Scientist: The target is IscR, an HTH-type transcriptional regulator from Clostridia, possibly just one domain of it: MHLTLETDYAMRIVFCLAKNQRRMDAASISEEMHVTLRFSLKILGKLAGAGIVNSYKGIKGGYELAHPAEEITLRQVVEAIEGRSYAISRCIVPDGECSRDRWGCCSFQKVWRDISDEVNAHMDRVNFAQLVQEDEALRQGKKQEE

The starting design is a 72-residue minibinder: SIEELREEIEELETDLEQLREVVAELQEKLAQVPPGSEEARRIRRQIFRARMEIAEVEIELEAAREALRAAQ

Where do they meet?

Colleague: Two binder helices lie against the target's helical residues Ala27, Ser28, Glu31, Leu37, Arg38, Leu41 and Lys42, and its loop residues Thr36, Gly58 and Ile59. All structures and binding effects here are computed estimates, untested by experiment. Each variant is compared with the template, the best design so far.

Scientist: What happens with Leu19 to Phe, in the binder's first helix?

Colleague: Leu19 rests against the target's Leu37 and Arg38. Predicted affinity is far lower, and no reliable binding arrangement emerges. The ring may be too bulky here.

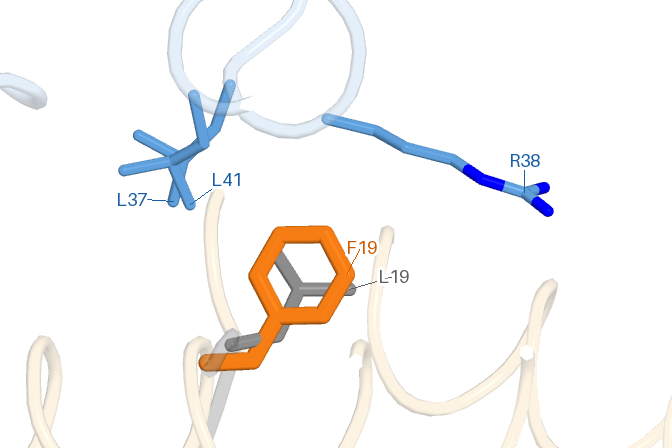
Leu19 to Phe near target Leu37, Arg38 and Leu41, with old side chains gray, new ones orange and target residues blue. Here and below, any dashes link polar atoms that lie close in one sampled model; some don't hold up in repeat predictions, and the text doesn't count them.

Scientist: And Glu25 to Arg with Glu53 to Phe?

Colleague: Glu25 grazes the target's Gly58. Glu53, in the second helix, lies against target Thr36 and Leu37 and hydrogen-bonds to the backbone of Leu37 and Arg38. The variant ranks far lower, with no dependable placement. Phenylalanine cannot make those bonds, though either mutation could be responsible.

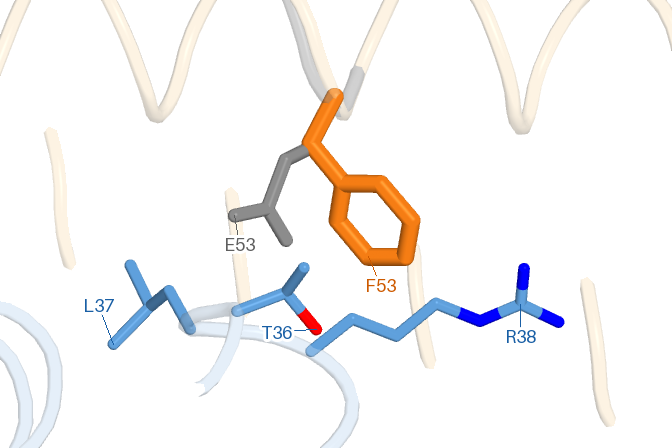
Glu53 to Phe, overlaid on the template's pose, near target Thr36, Leu37 and Arg38.

Scientist: What about Glu60 to Leu?

Colleague: Glu60, in the second helix, forms a salt bridge with the target's Arg38. The mutation is predicted to be severely damaging, leaving the complex uncertain. That arginine probably needs the negative charge.

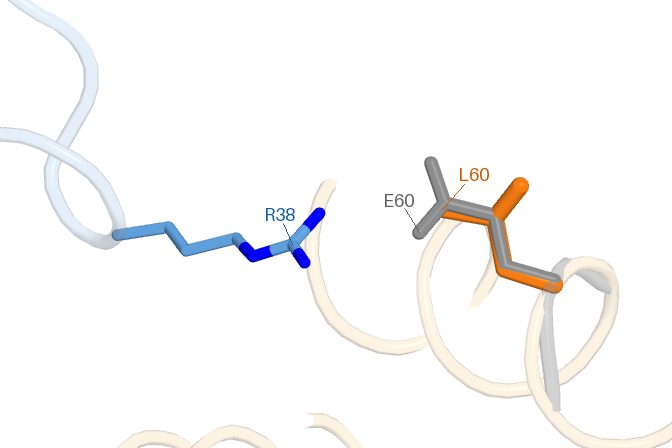
Glu60 to Leu, overlaid on the template's pose, near target Arg38.

Scientist: Leu12 to Glu together with Leu26 to Tyr?

Colleague: In the first helix, Leu12 brushes target Arg38 and Leu26 sits against target Ala27. The modelled interaction gets weaker. Glu12 remains marginal, while Tyr26 keeps the Ala27 contact and hydrogen-bonds to target Asp25. These contacts don't explain the decline.

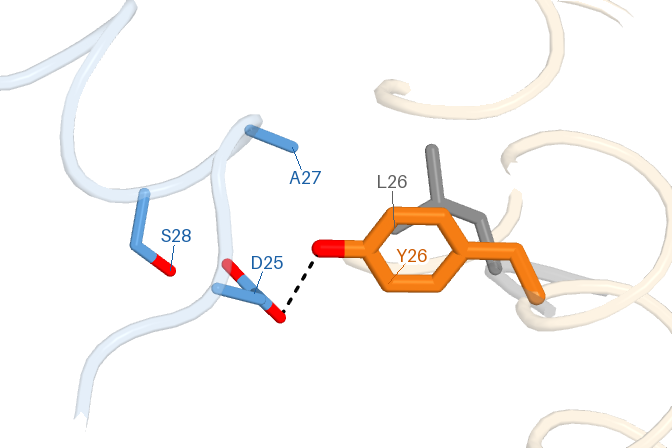
Leu26 to Tyr near target Asp25, Ala27 and Ser28.

Scientist: How about Gln18 to Glu with Arg49 to Met?

Colleague: Gln18, in the first helix, only skims target Leu41, as Arg49 in the second does target Glu31. Predicted affinity is much lower, without a trustworthy complex. Both mutations make the binder more negative, perhaps a drawback near Glu31, but their effects can't be separated.

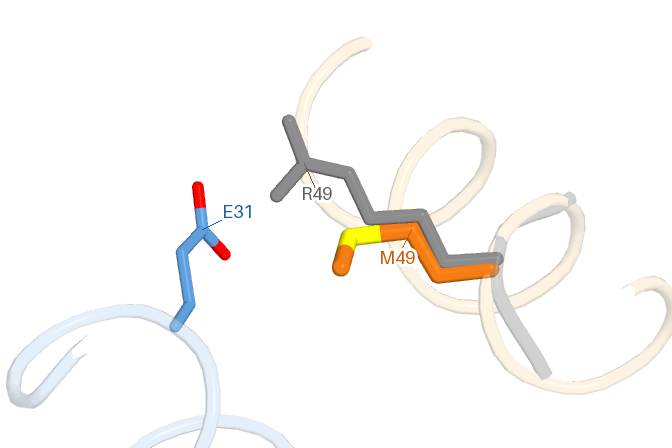
Arg49 to Met, overlaid on the template's pose, near target Glu31.

Scientist: What does Glu53 to Arg do alone?

Colleague: It replaces the glutamate bonded to the backbone of target Leu37 and Arg38. This ranks far lower, and the binder finds no convincing position. Backbone NH groups probably want an acceptor here, which neither arginine nor phenylalanine supplies.

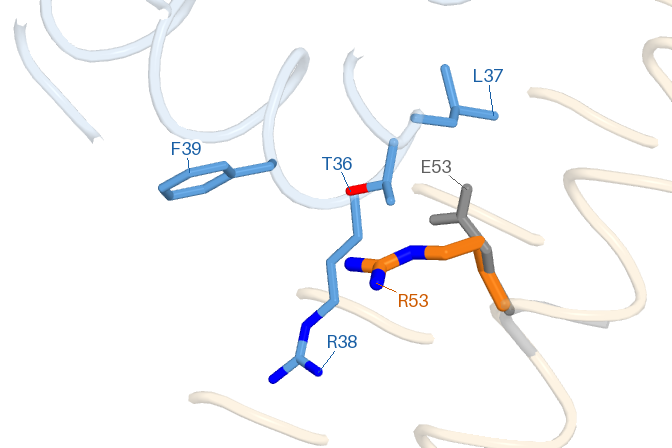
Glu53 to Arg, overlaid on the template's pose, near target Thr36, Leu37, Arg38 and Phe39.

Scientist: And Lys29 to His?

Colleague: Lys29, in the first helix, forms a salt bridge with target Asp25 and leans on Ile59. The mutation is predicted to be advantageous and enters the template. His29 loses the bridge and only grazes Ile59 in this model, so the contacts leave the gain unexplained.

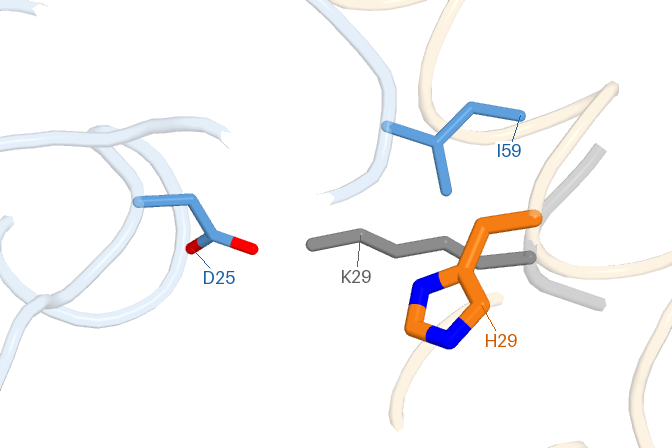
Lys29 to His near target Asp25 and Ile59.

Scientist: What about Leu12 to Val with Gln46 to Tyr?

Colleague: Leu12 brushes target Arg38, while Gln46, in the second helix, contacts target Ala27 and hydrogen-bonds to Glu31. The modelled interaction gets stronger, and both mutations are carried forward. Val12 stays peripheral. Tyr46 keeps the hydrogen bond and covers Ala27, Ser28 and Glu31, although the binder's Leu26 loses its Ala27 contact. The broader ring plausibly helps, but its contribution isn't isolated.

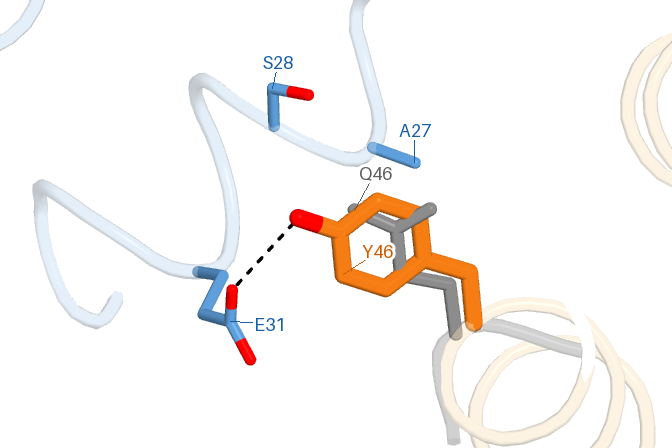
Gln46 to Tyr near target Ala27, Ser28 and Glu31.

Scientist: Glu58 to Gln?

Colleague: The binder's Glu58, in the second helix, has no lasting target contact. The mutation is predicted to be tolerated, with no gain, so the template stays. Gln58 makes no stable contact either, which probably explains it.

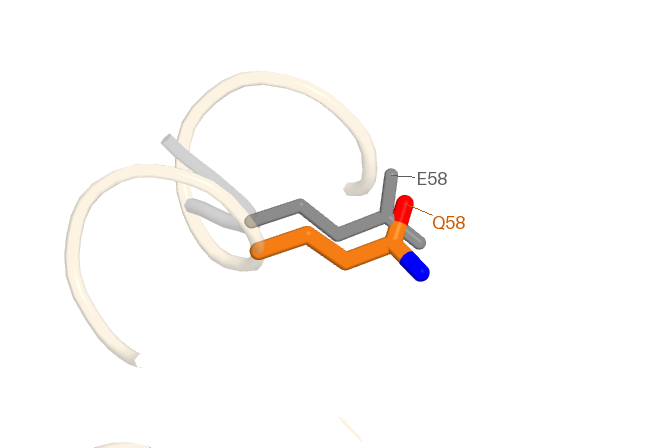
Glu58 to Gln, with no target residue close enough to draw.

Scientist: How does Val12 to Phe with Gln18 to Arg fare?

Colleague: The old residues lightly touch target Arg38 and Leu41, respectively. The variant ranks lower. Both replacements pack against those partners, but the binder's Asp15 loses its salt bridge to target Lys42. That loss may outweigh the added packing.

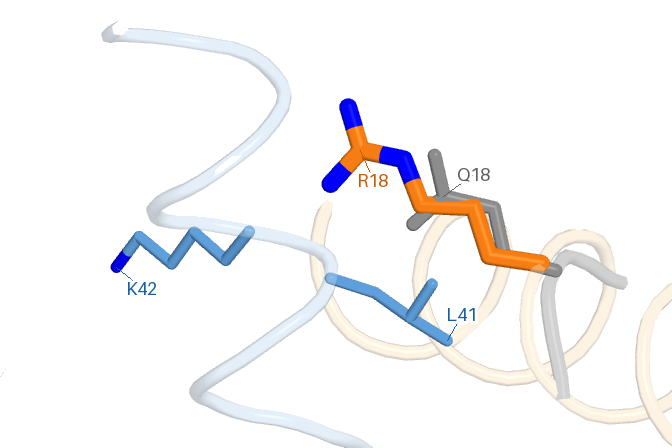
Gln18 to Arg near target Leu41 and Lys42.

Scientist: And the binder's Arg42 to Lys?

Colleague: Arg42, in the second helix, just reaches target Ser28. Predicted affinity is about the same, and the template stands. Lysine keeps the charge without any persistent contact, suggesting that touch matters little.

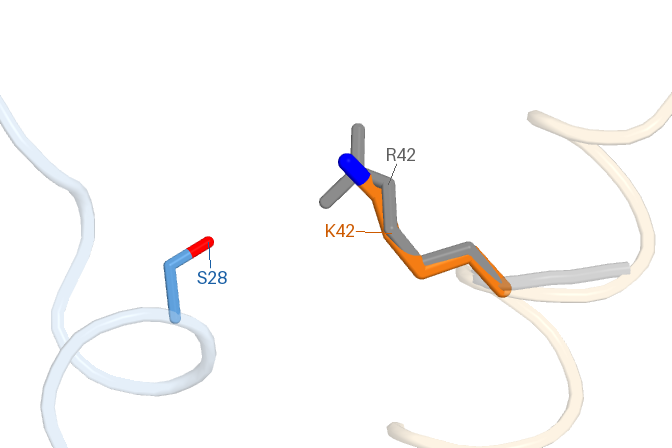
Binder Arg42 to Lys near target Ser28.

Scientist: What about Gln18 to Arg with Glu25 to Leu?

Colleague: Gln18 skims target Leu41, and Glu25 target Gly58. The variant ranks about level and isn't adopted. Arg18 settles against Leu41, and Leu25 against Gly58 and Ile59, for no net benefit. This hints that Phe12 was the trouble in the earlier Arg18 pairing, though Leu25 could be masking a cost.

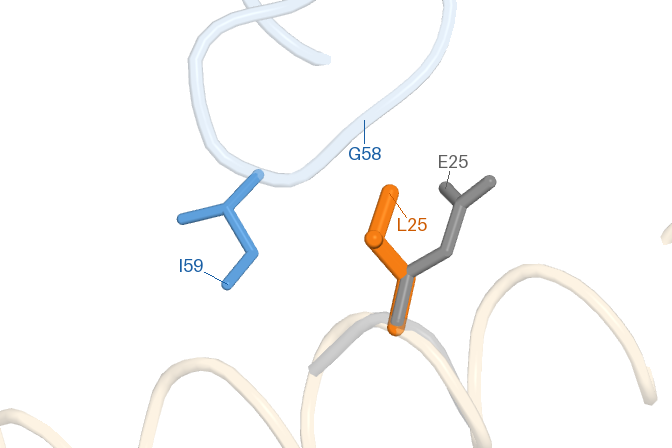
Glu25 to Leu near target Gly58 and Ile59.

Scientist: Tyr46 to Thr with Arg49 to Gln?

Colleague: Tyr46 covers target Ala27, Ser28 and Glu31, hydrogen-bonding to the last, and in this template Arg49 forms a salt bridge with Glu31. The modelled interaction gets weaker. Thr46 hardly reaches Ala27 and Glu31, Gln49 loses contact, and the binder's Arg42 replaces Arg45 in bridging to Glu31. Lost coverage and lost charge may both contribute.

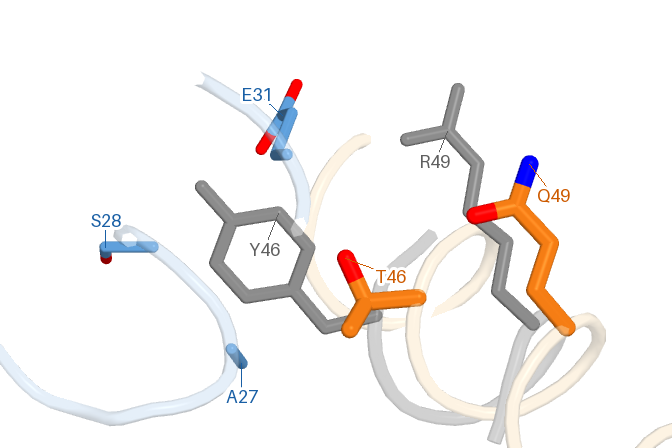
Tyr46 to Thr and Arg49 to Gln near target Ala27, Ser28 and Glu31.

Scientist: What happens with Ala50 to Lys?

Colleague: Ala50, in the second helix, has slight contact with target Leu37. The mutation is predicted to be very damaging, with no credible bound arrangement. There is probably no room for a long, charged side chain.

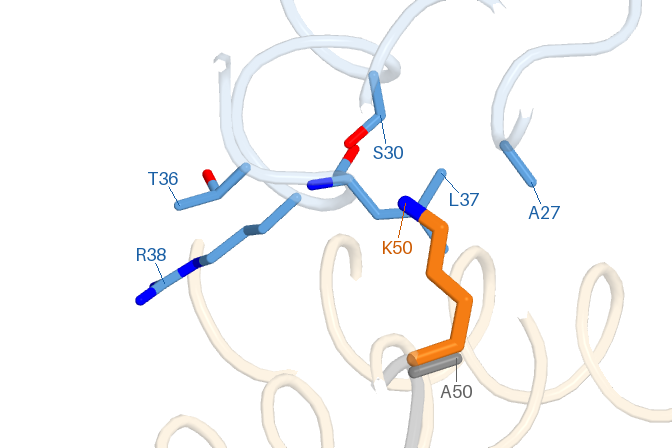
Ala50 to Lys, overlaid on the template's pose, near target Ala27, Ser30, Thr36, Leu37 and Arg38.

Scientist: And Glu11 to Phe with Tyr46 to Lys?

Colleague: Glu11, in the first helix, pairs with target Lys42, and Tyr46 spans target Ala27, Ser28 and Glu31. Predicted affinity is lower. Phe11 makes no steady contact. Lys46 bridges to target Asp25, rests on Ala27 and hydrogen-bonds to Ser28, but leaves Glu31. These new bonds apparently don't repay the combined losses.

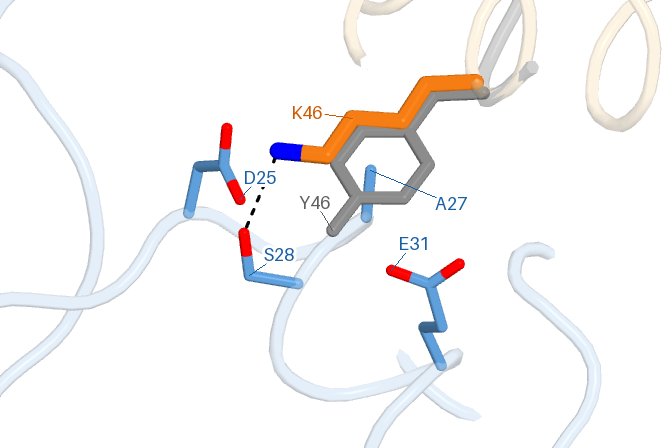
Tyr46 to Lys near target Asp25, Ala27, Ser28 and Glu31.

Scientist: How about the binder's Glu25 to Asp?

Colleague: Glu25 grazes target Gly58. The modelled interaction is essentially unchanged, so the template remains. The shorter acid only brushes Gly58 and Ile59, and probably contributes as little as before.

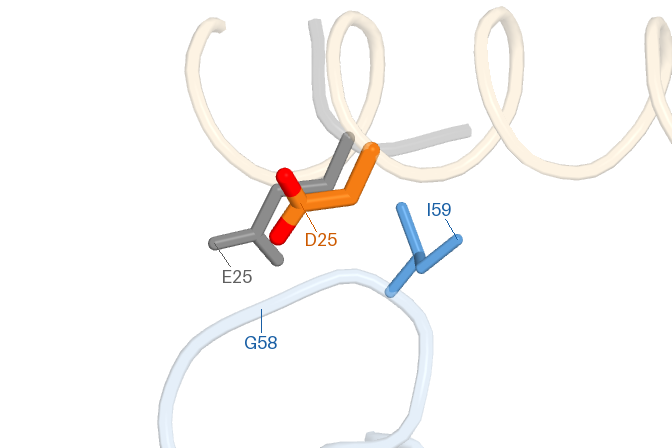
Binder Glu25 to Asp near target Gly58 and Ile59.

Scientist: And Asp15 to Trp?

Colleague: Asp15, in the first helix, lies against target Arg38 and forms salt bridges with both it and Lys42. The variant ranks far lower, and its placement is unreliable. Tryptophan cannot make either bridge and likely crowds the site.

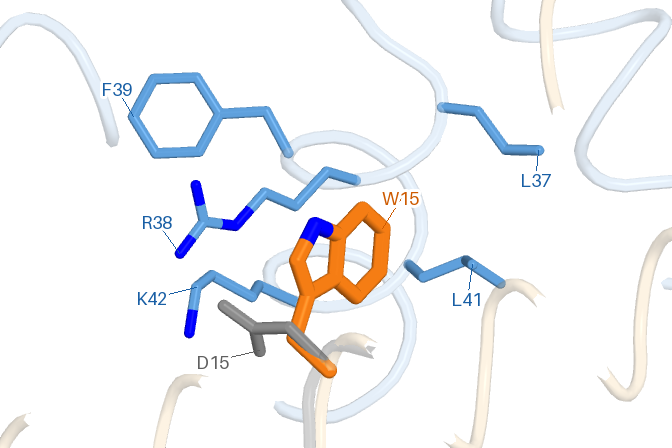
Asp15 to Trp, overlaid on the template's pose, near target Leu37, Arg38, Phe39, Leu41 and Lys42.

Scientist: Which design comes out best?

Colleague: The one carrying Leu12 to Val, Lys29 to His and Gln46 to Tyr. It ranks far higher than the start, with a confidently predicted interface: SIEELREEIEEVETDLEQLREVVAELQEHLAQVPPGSEEARRIRRYIFRARMEIAEVEIELEAAREALRAAQ

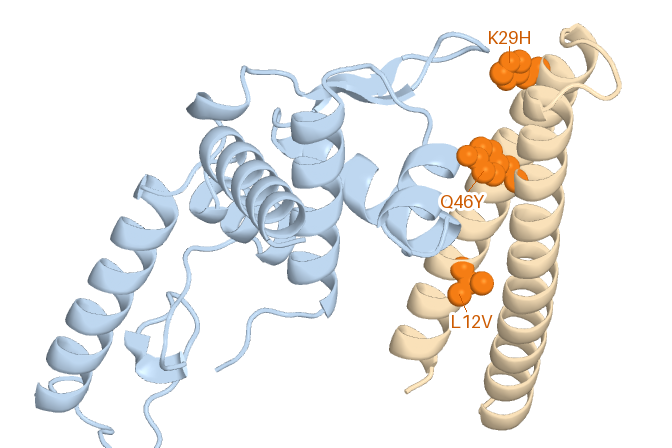
The final complex, with the target pale blue, the binder pale orange and side chains differing from the start as orange spheres.

Scientist: So what does this target want from a binder?

Colleague: The predictions favor acids at binder positions 11, 15 and 60, facing target Arg38 and Lys42, and a hydrogen-bond acceptor, Glu53, for the backbone of target Leu37 and Arg38. They favor aliphatic packing from Leu19 on target Leu37 and Arg38, supported by Val22 and Val57, which were never varied. Around target Glu31, the preferred design offers Tyr46's ring and hydroxyl with positive Arg45 and Arg49, while its Glu28 and His29 rest on target Ile59.

The models argue against removing the key acids, putting an aromatic ring at binder position 19 or a long, charged residue at 50, and assuming that extra contacts at the edges will help.